Side-chain swaps in a minibinder against a bacterial protein-arginine-phosphatase

Target phosphatase: MPGSILVVCTGNVCRSPIAEGFLRTVLEERLGDDAPLVASAGTAGWEGAPATPEAVAAAAELGVDIAGHRARALRAEHVLAADLVVTMTREQRDEVAEEVPAARARVFTLKELVRSLEAEPIPPDVSERSPSALARLADERRIRGLGRNPHDEDVVDPIGSPMETYRAVAWELQGWCRRLADLMAPAPARMEPGEG

Starting binder, 77 residues: SRRRERAVLRLFMYFLWQLAKEEGDIEEFEEKLEKFREQFPELEDVFEEFEEILEEFEEYYEEDIEAAIEFIERLLQ

The two are predicted to dock like this:
């Protein structure tokens, strides 16, 4: 059963469409029809706006096409419908959790989510590695203090910055989204010389 | 929050910059801005601050698009 992931930033014109595109691309490649639905919205999303030209170019340089993206203003119904909510910053996470308290246990920054899930092996009985199952595990680990890194938790907002900043943000998002996808859809174990 | 307000203000300034670069319709932008304002009443302080920027931008934009671009770029730095 697939499930749903909602990616959130402020404007929904740069960071969250890039992350959405990376996650959707990798998860669909690995899981096909079983891939979770990936969508995005902004806490102050400018409804209908395309992703910025810089964001489109930066994603395209890394092989992801977001030219068709249209921004959405985040609504409580989007949050309530999502199994897992992933924000670009701590502030966005806290805002979503305050606006929709019922979702608090399944809202994380991208980096917090990945670190908490990587801190210990994922138990074998977490079958399918669904968004809701991983959200539950991540919340349990977050309560234990796993995955905290207050010096590196936010993804910077590139709006109004030079193109090089957009590229750096896209490259960073690619790495974190790939790590998240690996946790959701791991490759089969293989015998490789030198890796064990 | 104050960080959200700053981010939204920066987003509006970016859209003005983009408008100037594309030589777009300022009245269409203002209509979209008003819809956004109705959708986010909690950001009223941001809209009030942005209105001052928008008024100054419009003075440049009507007369000299390059000056409008330079004005908004200084704010985005």
């Amino acid at each position: 059963m697939p499930g749903s992931i909602l990616v959130v930033c402020t404007g929904n014109v740069c960071r969250s469409p890039i992350a959405e595109g990376f996650l959707r691309t990798v998860l669909e490649e690995r899981l096909g029809d079983d891939a979770p639905l990936v969508a995005s919205a902004g806490t102050a999303g400018w409804e209908g706006a395309p992703a910025t030209p810089e964001a489109v170019a930066a994603a395209a340089e890394l092989g992801v096409d977001i030219a068709g993206h249209r921004a959405r203003a985040l609504r409580a119904e989007h949050v309530l419908a999502a199994d897992l909510v992933v924000t670009m910053t701590r502030e966005q996470r806290d805002e979503v959790a305050e606006e929709v308290p019922a979702a608090r246990a399944r809202v994380f920054t991208l980096k917090e989510l990945v670190r908490s899930l990587e801190a210990e092996p994922i138990p074998p009985d977490v079958s399918e590695r669904s968004p809701s199952a991983l959200a539950r595990l991540a919340d349990e680990r977050r309560i234990r203090g796993l995955g905290r890194n207050p010096h590196d938790e936010d993804v910077v907002d590139p709006i109004g910055s030079p193109m090089e900043t957009y590229r750096a943000v896209a490259w960073e998002l690619q790495g974190w989204c790939r790590r998240l996808a690996d946790l959701m859809a791991p490759a089969p174990a293989r015998m490789e010389p030198g890796e064990g | 929050s104050r960080r959200r307000e700053r981010a939204v203000l920066r987003l509006f300034m970016y859209f003005l910059w983009q408008l100037a670069k594309e030589e777009g319709d300022i009245e269409e932008f203002e209509e979209k801005l008003e819809k956004f304002r109705e959708q986010f009443p909690e950001l009223e302080d941001v809209f009030e601050e942005f209105e001052e920027i928008l008024e100054e931008f419009e003075e440049y934009y009507e007369e000299d698009i390059e000056a409008a671009i330079e004005f908004i770029e200084r704010l985005l730095q």

The site is mostly loops. The binder's first helix lies against target Thr10, Thr43 and Ile159, with the acidic Glu91 and Glu95 near its beginning and Glu54 farther along. Its first and second helices both meet target Trp46. All structures and outcomes here are computed, and none has been tested in the laboratory.

Each step swaps binder residues in the working design, the best so far, and is judged against it.

What happens with S1D and F29N?

Prediction: The pair is strongly disfavored by the calculation. Binder Ser1 hydrogen-bonds to target Glu91 and Glu95, and binder Phe29 grazes target Trp46. The variant cannot be placed reliably. Aspartate may repel the glutamates, but either swap could be responsible.

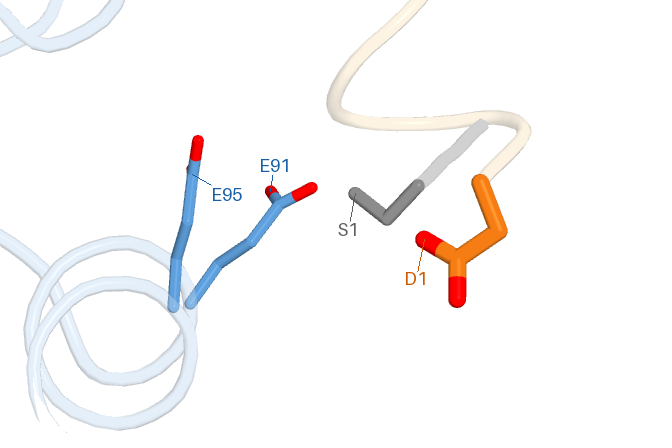
S1D beside target Glu91 and Glu95, with the old side chain gray, the new one orange and target residues blue. The close-ups each come from a single predicted structure, whose polar contacts are dashed; the text follows the consensus of the predictions, so the two can differ.

How does V8T fare?

Prediction: It is predicted to bind more weakly. In the first helix, Val8 lightly brushes target Thr10 and Ala44, while threonine rests against Ala44. These contacts do not explain the loss.

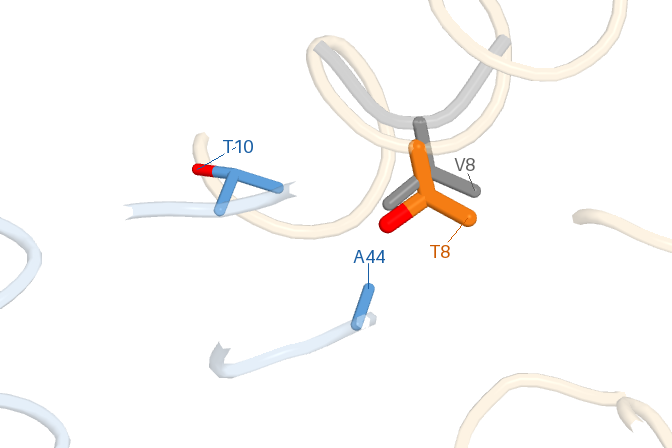
V8T near target Thr10 and Ala44.

What about F36L with L76F?

Prediction: This is a large predicted loss. Phe36, in the second helix, covers target Ala44, Gly45 and Trp46, while Leu76, in the fourth, just reaches target Gly160. No dependable arrangement emerges for the variant. Losing the flat ring at 36 may matter, though that swap is not isolated.

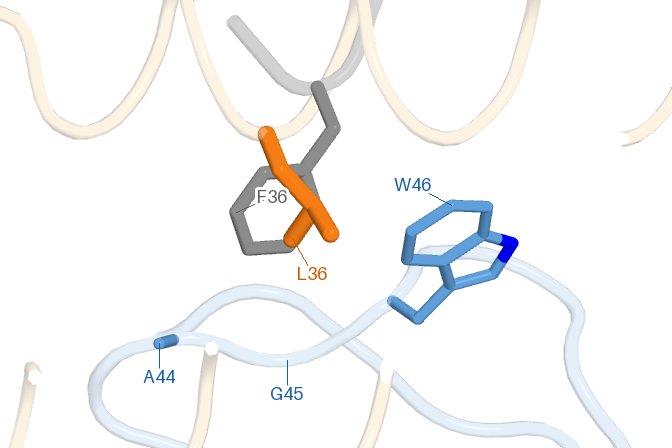
F36L laid onto the earlier design's pose, with target Ala44, Gly45 and Trp46.

What does L11Q do?

Prediction: It is predicted to improve binding and joins the working design. Glutamine keeps leucine's contact with target Ile159 and adds a hydrogen bond to the backbone of target Ala44, suggesting that a polar tip suits this loop. Binder Arg10 also engages target Ile159 and Gly160 more fully, although binder Ser1 and Ala7 lose contacts with target Glu95 and Thr10, respectively.

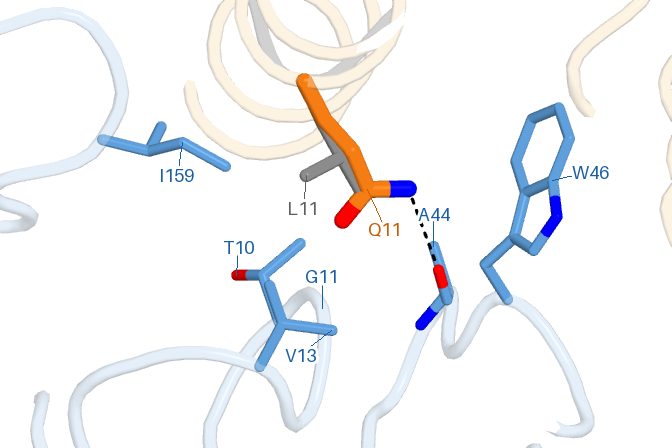
L11Q among target Ala44, Trp46 and Ile159.

And R3Q together with R10S?

Prediction: Binding is predicted to be much weaker. Binder Arg10 lies along target Ile159 and Gly160 and hydrogen-bonds to their backbones, whereas the short serine makes no lasting contact. Binder Gln3 sits more firmly against target Glu91 than Arg3 does. Releasing the loop seems the likelier cause, but the swaps come together.

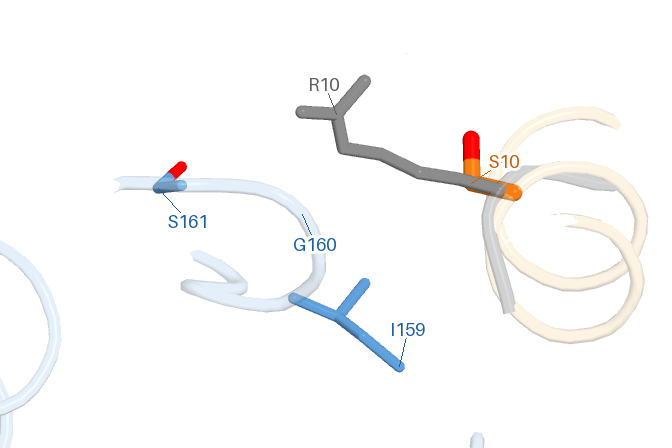
R10S beside target Ile159, Gly160 and Ser161.

What comes of F36H?

Prediction: The calculation is essentially indifferent, so Phe36 stays. Histidine keeps the contact with target Trp46 and trades packing against target Ala44 and Gly45 for a hydrogen bond to the Ala44 backbone. The two effects may cancel.

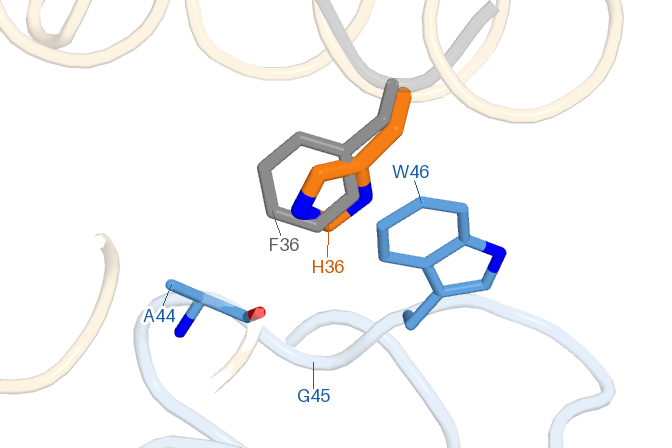
F36H with target Ala44, Gly45 and Trp46.

How do V8Y and Y14F fare together?

Prediction: They are predicted to impair binding severely. The bulky Tyr8 presses on target Ala44 and Gly45, bonding to the latter's backbone. Binder Phe14 still meets target Thr52 and Ile159 but lacks the hydroxyl that bonds to target Glu54. The binder shifts, and despite new contacts elsewhere, its Arg10 loses both backbone hydrogen bonds. Crowding, the missing hydroxyl or both could be at fault.

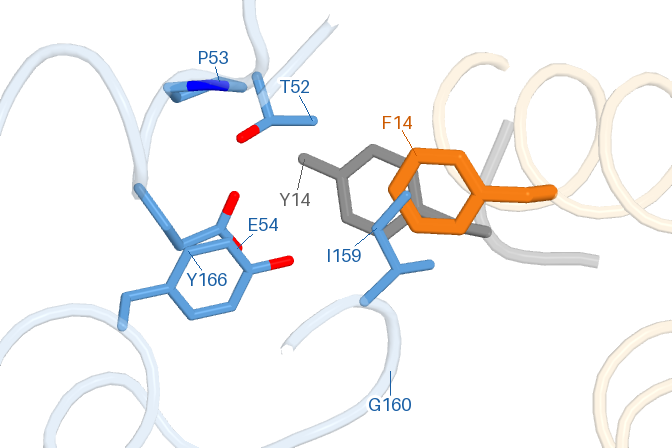
Y14F near target Thr52, Glu54 and Ile159.

What follows from R4D?

Prediction: The step is disfavored by the calculation. Arg4, early in the first helix, hydrogen-bonds to the backbone of target Thr43. Aspartate gives that up and, although its own backbone bonds to target Glu91 and Glu95, brings a like charge near Glu91. Binder Arg3 takes over the Thr43 bond, perhaps softening the loss.

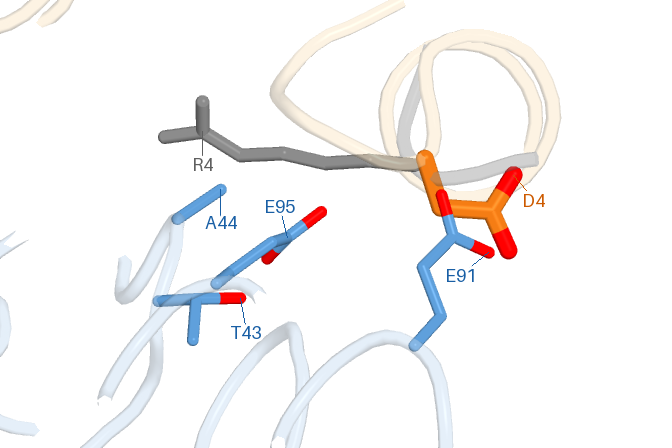
R4D beside target Thr43, Glu91 and Glu95.

And R4N at the same position?

Prediction: Here the predicted loss is large. Asparagine bonds to target Thr43 and Glu95 but misses the Thr43 backbone, and binder Arg10 lets go of target Gly160. Since asparagine is neutral, repulsion alone cannot explain this position's sensitivity, and arginine's reach and positive charge probably matter.

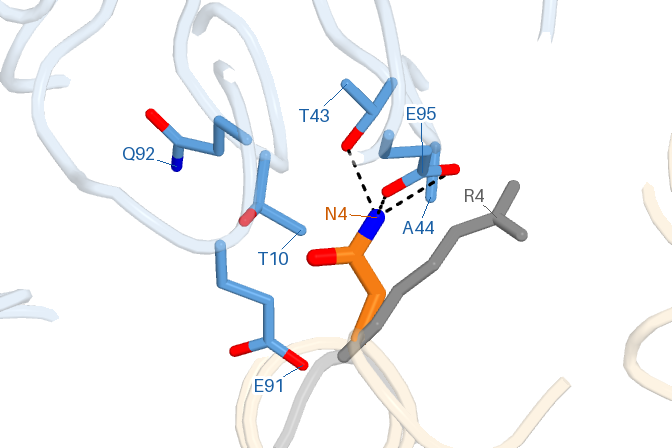
R4N with target Thr43, Glu91 and Glu95.

What is the effect of F15L?

Prediction: The variant is predicted to bind far more weakly. Phe15, in the first helix, rests against target Val13 and Trp46, and with leucine the binder finds no reliable placement. The smaller side chain may leave this hydrophobic patch underfilled.

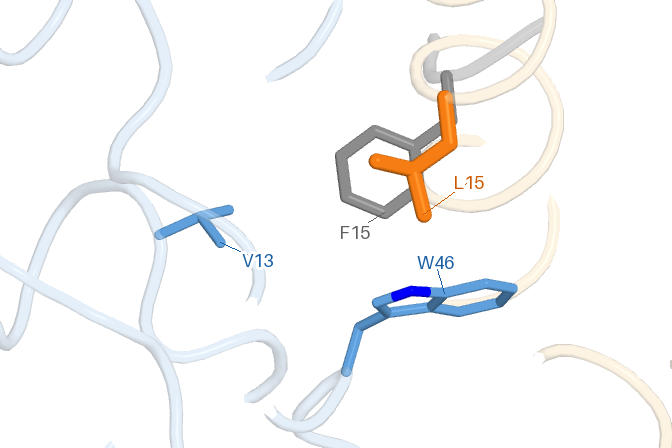
F15L next to target Val13 and Trp46.

What about F15W with Q18R?

Prediction: This is a predicted gain, and both swaps are carried forward. Tryptophan retains the contacts with target Val13 and Trp46 and extends to Pro50 and Thr52. Where binder Gln18 only skims target Pro53, arginine lies against it and forms a salt bridge with target Glu54. Broader packing and charge pairing could each contribute.

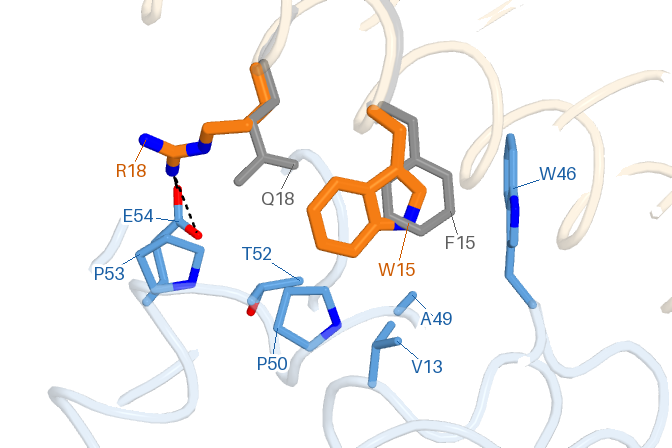
F15W and Q18R with target Val13, Trp46, Pro50, Thr52, Pro53 and Glu54.

What does Q39R do?

Prediction: Predicted binding is about unchanged, and the swap is not kept. Gln39, in the second helix, scarcely reaches target Glu47 and Ala73. Arginine settles against Ala73 and bonds to the backbone of target Leu74, but the nearby positive charge of target Arg75 may offset this.

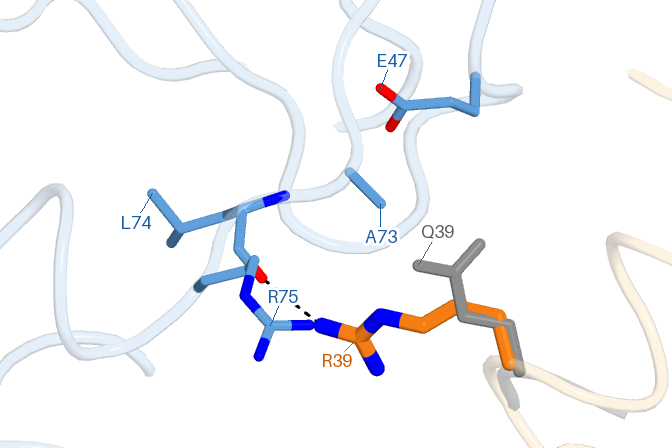
Q39R near target Glu47, Ala73, Leu74 and Arg75.

How does F12H fare?

Prediction: The calculation strongly disfavors it. Phe12, in the first helix, leans on target Trp46, and the histidine variant yields no trustworthy complex. A polar ring, tolerated at binder position 36, seems unsuited to this hydrophobic contact.

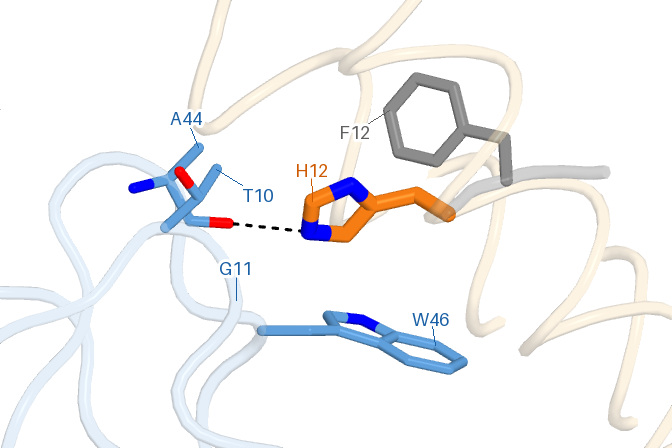
F12H near target Ala44 and Trp46.

What happens with R3Q and L33A?

Prediction: Together they are predicted to impair binding. Binder position 3 contacts target Glu91 with either side chain, while shortening Leu33 in the second helix leaves only a faint touch on target Trp46. Lost packing is a plausible cause, though the lost positive charge may also count.

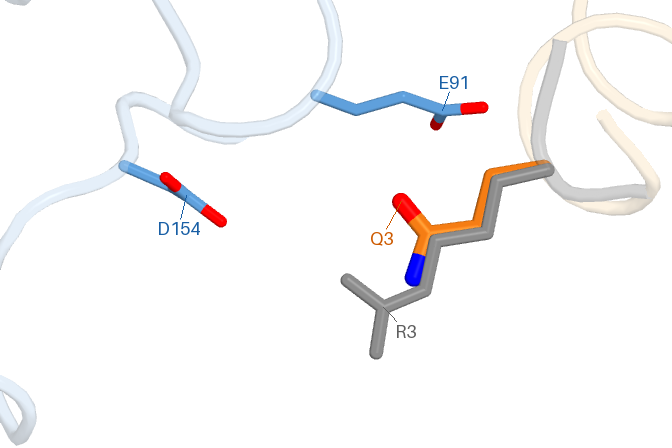
R3Q with target Glu91 and Asp154.

And F12L combined with Q39R?

Prediction: This variant is predicted to bind more tightly and becomes the working design. Leucine preserves phenylalanine's contact with target Trp46, binder Arg39 closes onto target Ala73, and the backbone of binder Lys32 gains a hydrogen bond to Trp46. Because Q39R alone is neutral, the gain probably comes from F12L or from the combination.

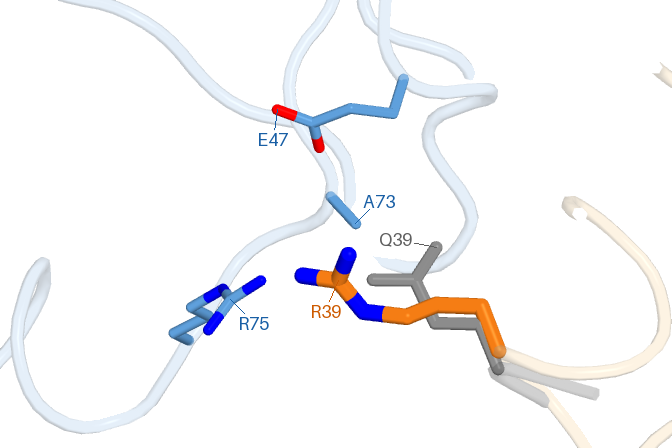
Q39R beside target Glu47, Ala73 and Arg75.

What comes of R4A with L76F?

Prediction: A large predicted loss results. Alanine cannot make Arg4's bond to the target Thr43 backbone, though its own backbone bonds to target Glu91. Binder Phe76 moves onto target Gly160, which Leu76 only grazes, while binder Arg10 loses its hold there and its packing against target Ile159. Either swap could be responsible.

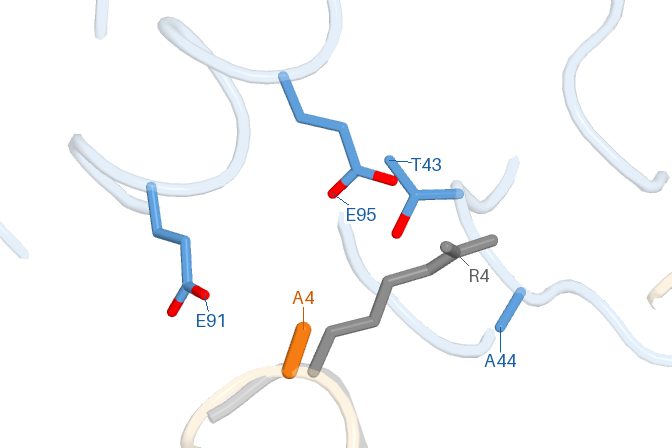
R4A with target Thr43, Ala44 and Glu91.

The best design overall carries L11Q, F12L, F15W, Q18R and Q39R. The calculation strongly favors it over the start and models its interface with confidence.

Final binder: SRRRERAVLRQLMYWLWRLAKEEGDIEEFEEKLEKFRERFPELEDVFEEFEEILEEFEEYYEEDIEAAIEFIERLLQ

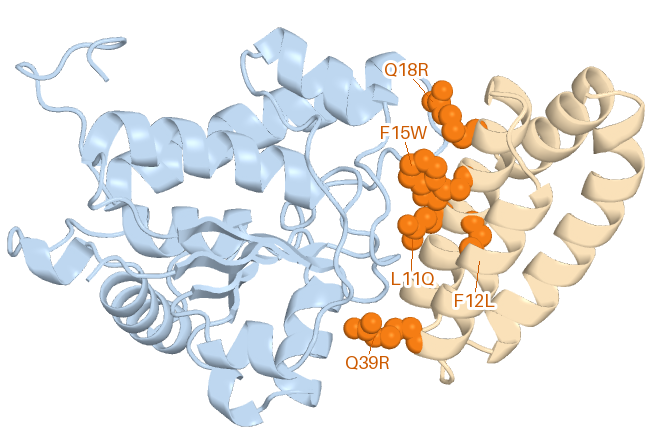
The final complex, with the target pale blue, the binder pale orange and side chains that differ from the start as orange spheres.

What does this target want from a binder?

The predictions favor hydrophobic cover for target Trp46, supplied by binder Leu12, Trp15, Phe29, Leu33 and Phe36. Position 15 appears to need a large aromatic side chain and position 12 a nonpolar one, while position 36 accepts phenylalanine or histidine.

They also favor long hydrogen-bond donors that reach loop backbones: binder Arg4 for target Thr43, and binder Arg10 for target Ile159 and Gly160. Glutamine is preferred to leucine at binder position 11, although its bond to target Ala44 is absent from the final model. Target Glu54 is matched by the binder's Tyr14 hydroxyl and Arg18 charge.

The calculations argue against shortening binder Arg4, shrinking position 15, and placing histidine at 12 or threonine at 8. Less certainly, because the swaps are paired, they discourage trimming Arg10 or Leu33, adding bulk at 8 or 76, and putting an acid at position 1, beside target Glu91 and Glu95.